Side-chain swaps in a nanobody against ribosome-binding factor A

The target was ribosome-binding factor A from the Terrabacteria group: MSIKTKRIASLLMEEISDILQNEVNDSDIRFVTITDCKVDADLTLAQVYCTVLDESKKDKCLHDLNEAKGFIKTELAKRKLEIRRIPDLRFIYDESIEYASRIEKIISEINE

The starting nanobody, numbered sequentially rather than by an antibody scheme, was: QVQLQESGGGLVQAGGSLRLSCTTSGLLGRVLDYSWFRQAPGEEREFVGAIRYRPGYTDYADSVKGRFTISRDNAKNTFYLQMNSLKTEDTAVYYCAALVRDEGGNAPIPFYWGQGTQVTVSS

All structures and binding effects described here were predicted by computation, and none was measured.

The first mutant, D33Y/Y57N, was predicted to bind far less tightly than the starting design, which served as the reference. In that design, binder Asp33 in CDR1 lay against target Leu53, and binder Tyr57 in CDR2 covered target Arg30 and Phe31. The mutant could not be placed reliably, so crowding by Tyr33 and lost packing at Asn57 were only possible explanations.

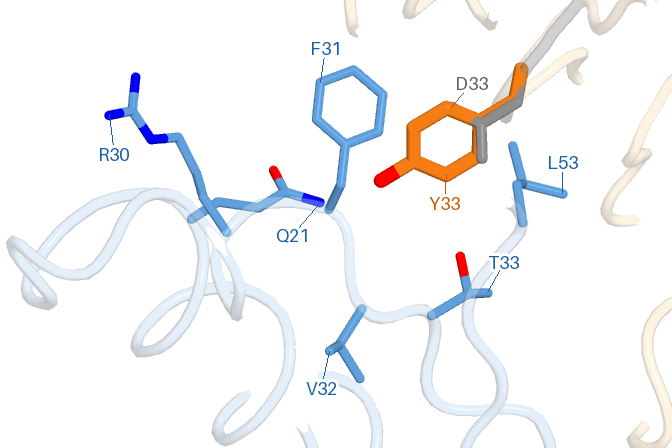
D33Y is overlaid on the reference pose, with the old side chain gray, the new one orange and target residues, including Phe31, Thr33 and Leu53, blue. In every panel, a dashed line is a polar contact in that particular model; the text counts only contacts that most of the models share.

A50W/R101V likely made a far poorer binder than the reference. Binder Ala50 in CDR2 had grazed target Phe31 and Leu53, while Arg101 in CDR3 had just reached target Met13 and Ile34. No dependable pose emerged. Tryptophan may have been too bulky, but its effect could not be separated from losing the arginine.

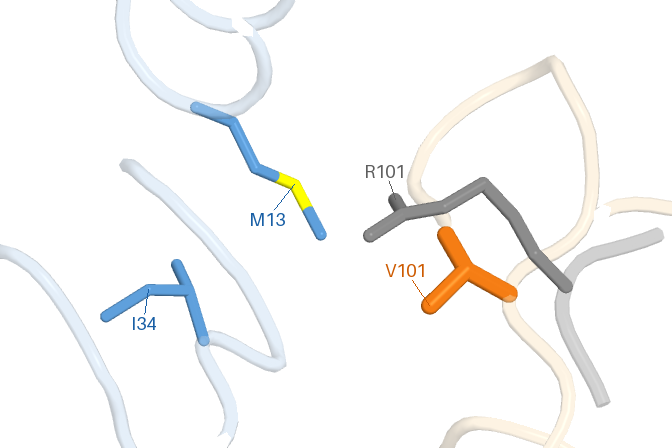
R101V is shown beside target Met13 and Ile34.

T58N/F111Y was predicted to disfavor complex formation strongly. Binder Thr58 in CDR2 had only brushed target Phe31, whereas Phe111 in CDR3 had rested on target Leu53. An added hydroxyl could be costly in such a greasy contact, although the mutant's placement was too uncertain to show this.

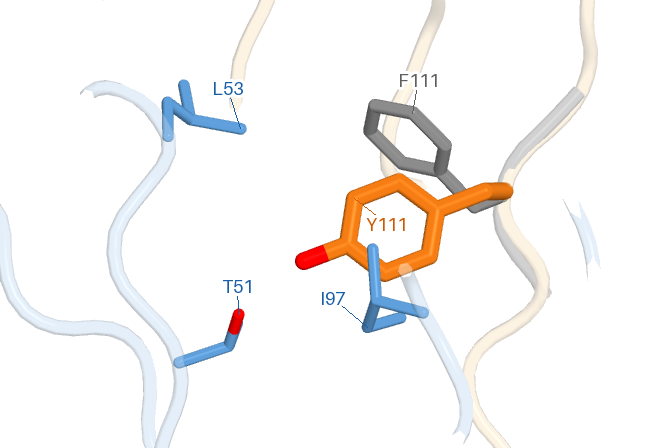
F111Y is overlaid on the reference pose near target Thr51, Leu53 and Ile97.

The computed verdict on A50V/Y57V was greatly reduced binding. Both CDR2 positions had faced target Phe31, and the swaps enlarged one side chain while shortening the other. Valine at 57 may have lacked the reach to cover target Arg30 and Phe31, but there was no trustworthy pose to check.

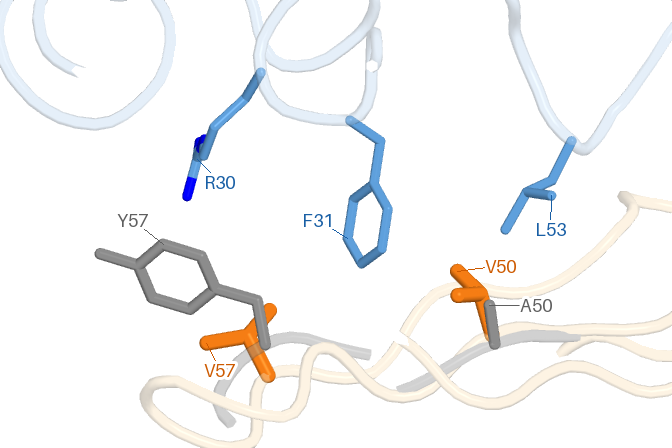
A50V/Y57V is overlaid on the reference pose near target Arg30, Phe31 and Leu53.

When introduced into the reference, D59F/R101L impaired predicted binding. Binder Asp59 in CDR2 had touched target Phe31 and formed a salt bridge with target Lys57, which phenylalanine cannot do. Leu101 also removed a charge near target Met13 and Ile34. The new contacts were unresolved, and either swap could have been responsible.

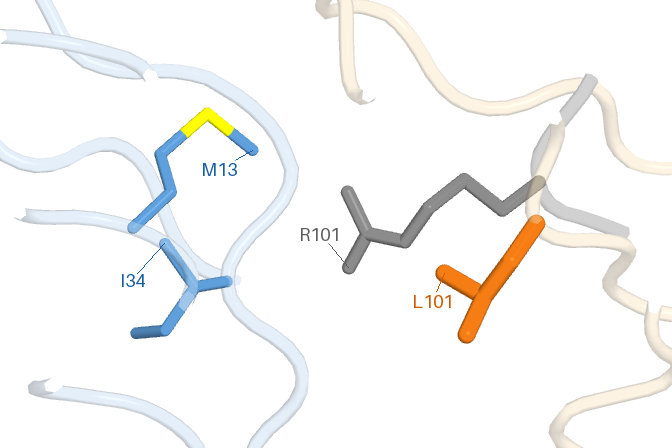
R101L is overlaid on the reference pose near target Met13 and Ile34.

The R52W/D59Y form was expected to grip the target far less tightly. Binder Arg52 in CDR2 had lain against target Phe31 and hydrogen-bonded to target Thr33. Replacing it and Asp59 with aromatics probably sacrificed polar contacts and crowded that patch, though the mutant found no convincing position on the target.

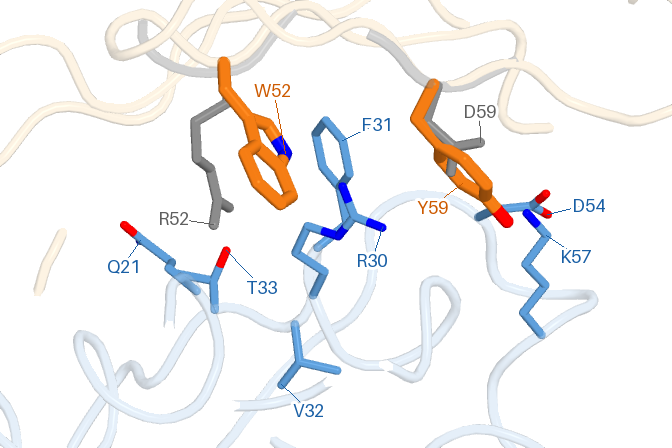
R52W/D59Y is overlaid on the reference pose near target Phe31, Thr33 and Lys57.

The I109V/P110Y mutant was predicted to bind more tightly and became the reference. In CDR3, Val109 kept the contact that isoleucine had made with target Thr35 and also met target Ile97, suggesting that the smaller hydrophobic group fitted between strand and helix. Tyr110, like the proline, made no lasting contact here, but it may have altered the loop's shape, so the credit belonged to the pair.

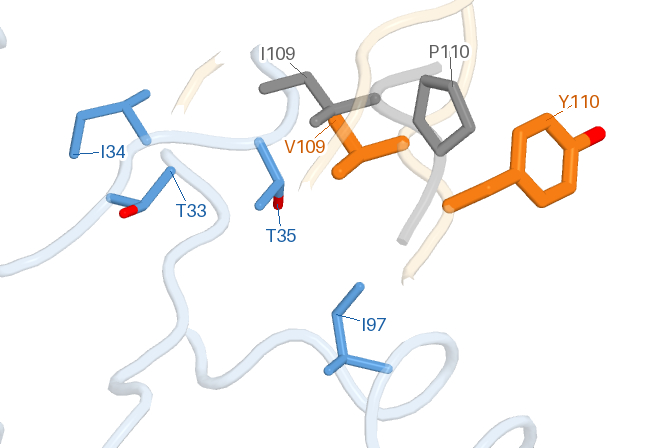
I109V/P110Y is shown with target Thr33, Ile34, Thr35 and Ile97.

P55T/F111L likely made a better binder, and both swaps were carried into the new reference. Binder Thr55 in CDR2 skimmed target Gln21 as proline had, and Leu111 took over phenylalanine's contact with target Leu53. The visible gain was nearby, where binder Arg54 formed a salt bridge with target Asp18. Removing the proline may have let CDR2 adjust, but neither swap was tested alone.

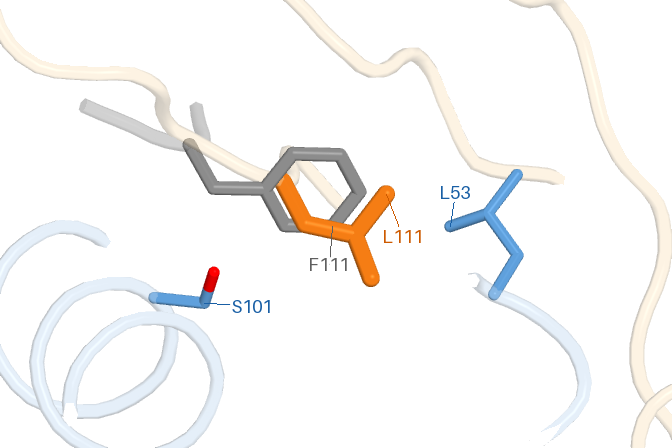
F111L is shown with target Leu53 and Ser101.

R52L/P108R likely disfavored complex formation by a wide margin. In the reference, binder Arg52 hydrogen-bonded to target Thr33 and the backbone of Arg30 and Phe31. Leu52 packed against target Gln21, Arg30 and Phe31 but could not supply those bonds. The pose moved, and binder Asp33 left target Phe31. Position 108 in CDR3 had no steady contact before or after, making Leu52 the likelier cause.

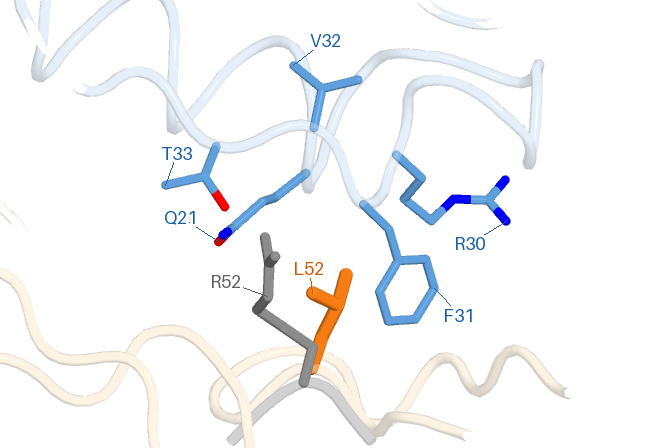
R52L is shown with target Gln21, Arg30, Phe31 and Thr33.

For R52L/Y57L, the predicted verdict was sharply reduced binding. Binder Leu57 preserved tyrosine's packing against target Arg30 and Phe31, but the Arg52 hydrogen bonds vanished again, as did the contact between binder Asp33 and target Phe31. Binder Leu32 and Asp33 gained contacts with target Thr33, and Arg101 bonded to the backbone of target Thr35. These gains apparently could not make up for the losses.

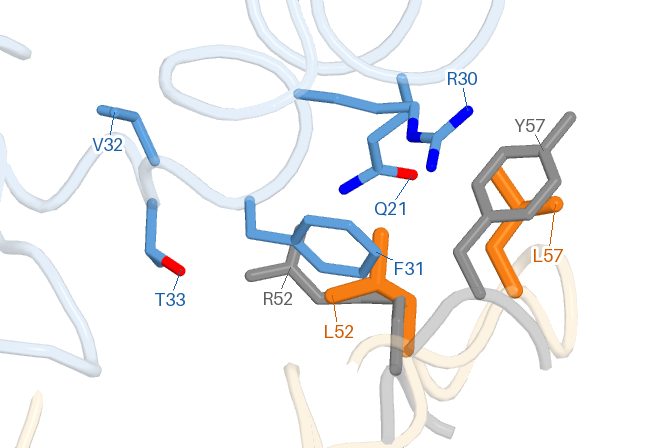
R52L/Y57L is shown with target Gln21, Arg30, Phe31 and Thr33.

Introducing L99N/P108R weakened modelled binding. Binder Leu99 in CDR3 had sat against target Thr33, whereas the polar Asn99 only grazed Thr33 and Leu53. Binder Arg52 also lost its bond to the target Phe31 backbone, and Leu111 came off target Leu53. Since Arg108 made no stable contact, this hinted that Leu99 supported the surrounding interface.

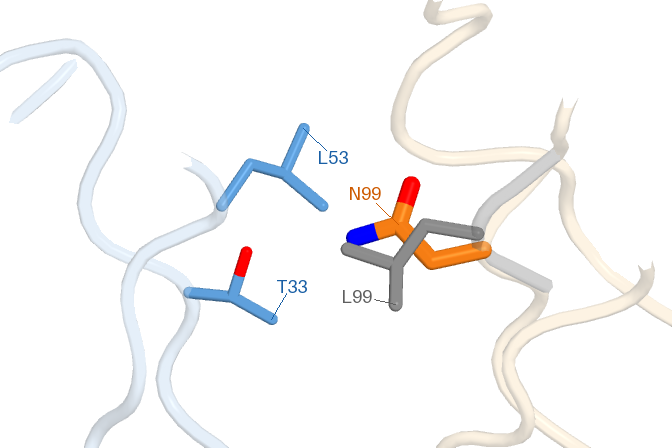
L99N is shown with target Thr33 and Leu53.

The Y57R/T58R form had a weaker predicted grip than the reference. Binder Arg57 hydrogen-bonded to the backbone of target Gln21, but it gave up target Phe31 and lay against target Arg30, where like charges probably repelled. Arg58 stayed as marginal as threonine had been. The binder shifted, and its Asp33 and Ala50 also lost their packing against target Phe31.

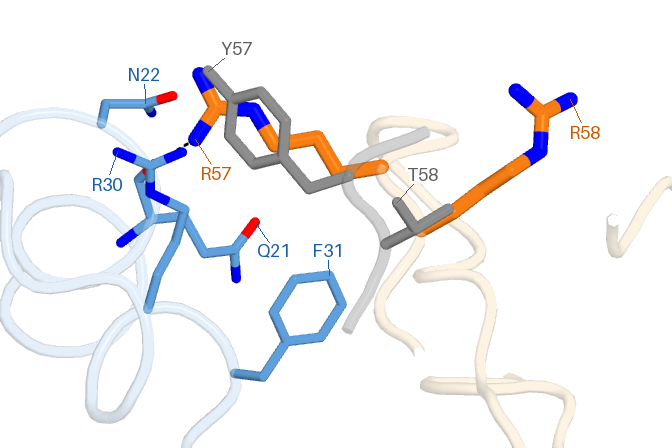
Y57R/T58R is shown with target Gln21, Asn22, Arg30 and Phe31.

The S35T/Y57K mutant was computed to bind less tightly than the reference. Binder Thr35 in CDR1 met target Leu53 more fully than serine had, but Lys57 traded the packing against target Arg30 and Phe31 for a hydrogen bond to target Asn22. The pose changed, and binder Arg54 lost its salt bridge to target Asp18. A positive side chain again seemed poorly suited to position 57.

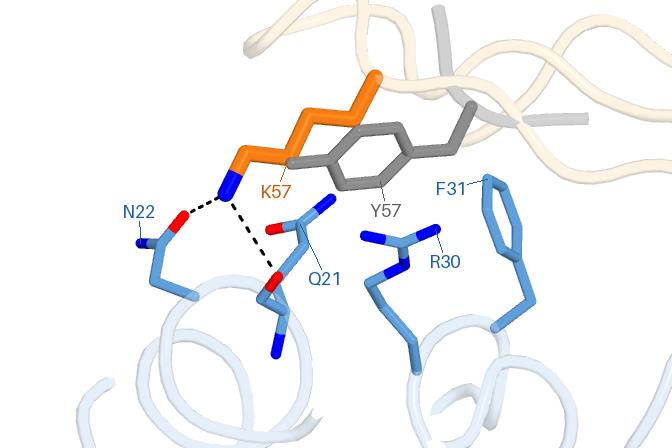
Y57K is shown with target Gln21, Asn22, Arg30 and Phe31.

D33L/T55Y likely gave a much poorer binder. Binder Leu33 kept aspartate's contact with target Leu53 but lost Phe31. Tyr55 reached target Gln21 and Asn22, hydrogen-bonding to the latter, and in the altered pose binder Arg52 gained a bond to the target Val32 backbone. These contacts did not readily explain so large a drop, though leaving target Phe31 may have contributed.

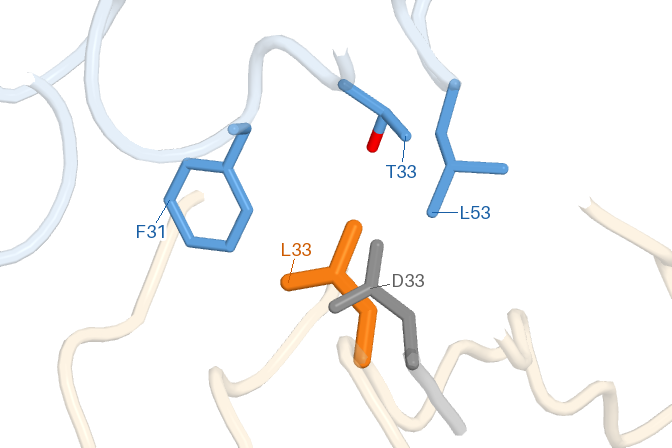
D33L is shown with target Phe31, Thr33 and Leu53.

R52N/Y57L was expected to disfavor complex formation heavily. Binder Asn52 still touched target Phe31 but made none of arginine's hydrogen bonds, and as the binder moved, Leu57 held only target Arg30. Polarity alone seemed insufficient at position 52, perhaps because asparagine was too short to reach the same partners.

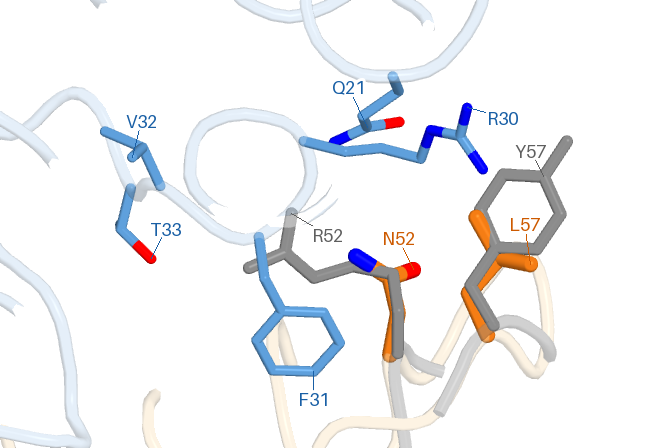
R52N/Y57L is shown with target Arg30, Phe31 and Thr33.

The modelled verdict on L32G/S35N was much weaker binding. In CDR1, Gly32 lost leucine's light touch on target Thr33, while Asn35 pressed closer to target Leu53 than serine had. Binder Asp33 came away from that leucine, and Arg52 gained target Gln21 but lost its bond to the Phe31 backbone. Glycine may have loosened the loop, or the amide may have suited its hydrophobic neighbor poorly.

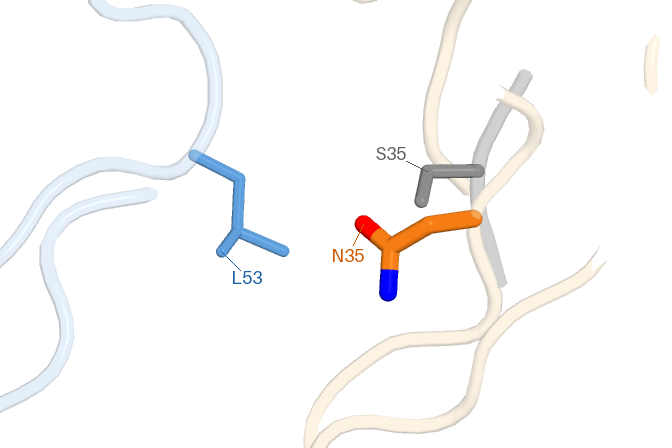
S35N is shown with target Leu53.

When added to the reference, Y57L/P108R improved predicted binding, and both swaps were kept. Binder Leu57 covered target Gln21 as well as Arg30 and Phe31, while Arg108 just reached target Ser96. In the shifted pose, binder Leu32 packed against target Thr33 and binder Asp33 hydrogen-bonded to it. Binder Arg101 moved its hydrogen bond from the backbone of target Ile34 to that of Thr35. The gain came despite losing the salt bridges from binder Arg54 and Asp59 to target Asp18 and Lys57. Both swaps had earlier appeared in weaker mutants, always alongside a change at Arg52 or Leu99, which pointed to those partners as the likely problem.

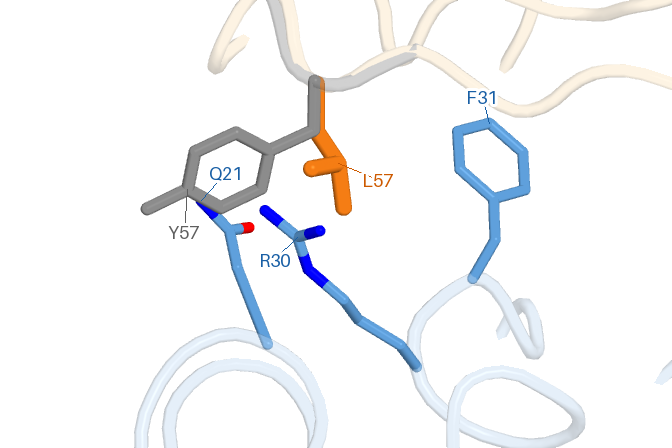
Y57L is shown with target Gln21, Arg30 and Phe31, with the old binder laid onto the new pose.

The G29S/L99N form was predicted to hold the target far less tightly than this new reference. Binder position 29 in CDR1 made no persistent contact as either residue, while Asn99 again reduced the packing against target Thr33 to a graze. The pose slipped, separating binder Arg52 from the target Phe31 backbone and Leu111 from target Leu53, and breaking a salt bridge between binder Arg101 and target Asp36. Similar damage beside a different partner swap strengthened the case for Leu99.

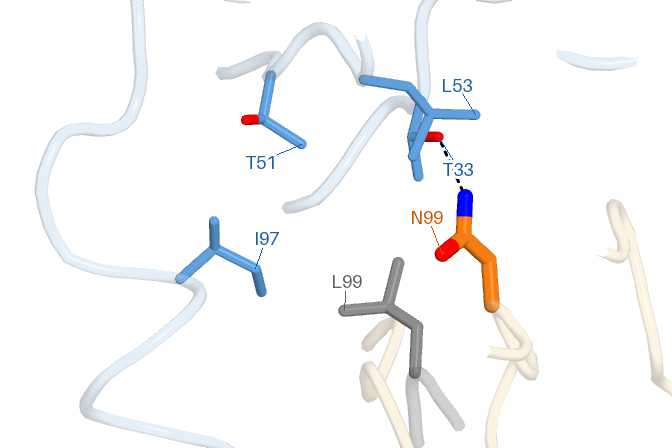
L99N is shown with target Thr33, Thr51, Leu53 and Ile97.

The best design overall carried P55T/Y57L/P108R/I109V/P110Y/F111L and was predicted to bind far better than the start, with a confidently modelled interface. Its sequence was: QVQLQESGGGLVQAGGSLRLSCTTSGLLGRVLDYSWFRQAPGEEREFVGAIRYRTGLTDYADSVKGRFTISRDNAKNTFYLQMNSLKTEDTAVYYCAALVRDEGGNARVYLYWGQGTQVTVSS

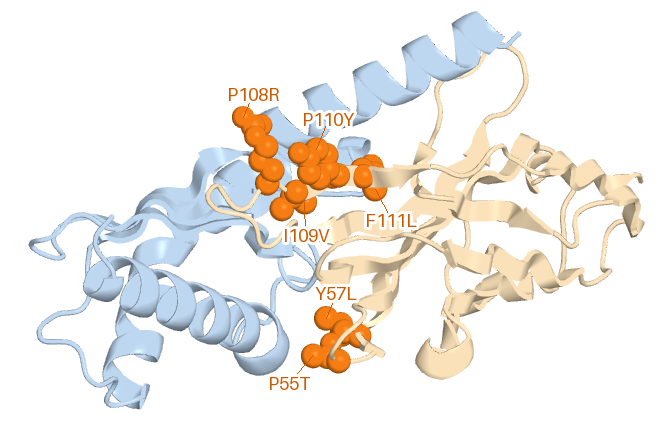
The final complex is shown with the target pale blue, the binder pale orange and the side chains that differ from the start as orange spheres.

Taken together, the predictions favored a binder that surrounded target Phe31 and Leu53 while hydrogen-bonding along the strand at target Thr33 and Thr35. Around Phe31, that meant a long hydrogen-bond donor at binder position 52, where every mutant lacking arginine fared far worse, and an uncharged side chain with enough reach at 57, such as leucine or tyrosine. Small Ala50 and acidic Asp33 and Asp59 completed that part of the binder. Target Leu53 was covered by the binder's hydrophobic Leu111 and framework Phe37 and Phe47, and target Thr33 by binder Leu32 and Leu99. Binder Arg101 paired with target Asp36, while Val109, Tyr110 and Trp113 met the target helix at Ile97, Ala100 and Glu104.

The predictions disfavored mutants with a positive charge at binder position 57, asparagine at 99, or bulkier groups at 33, 50 and 59. Because the swaps came in pairs, these preferences remained inferences, best supported for Arg52 and Leu99. New contacts around target Gln21 and Asn22 did not appear to repay a loosened hold on target Phe31.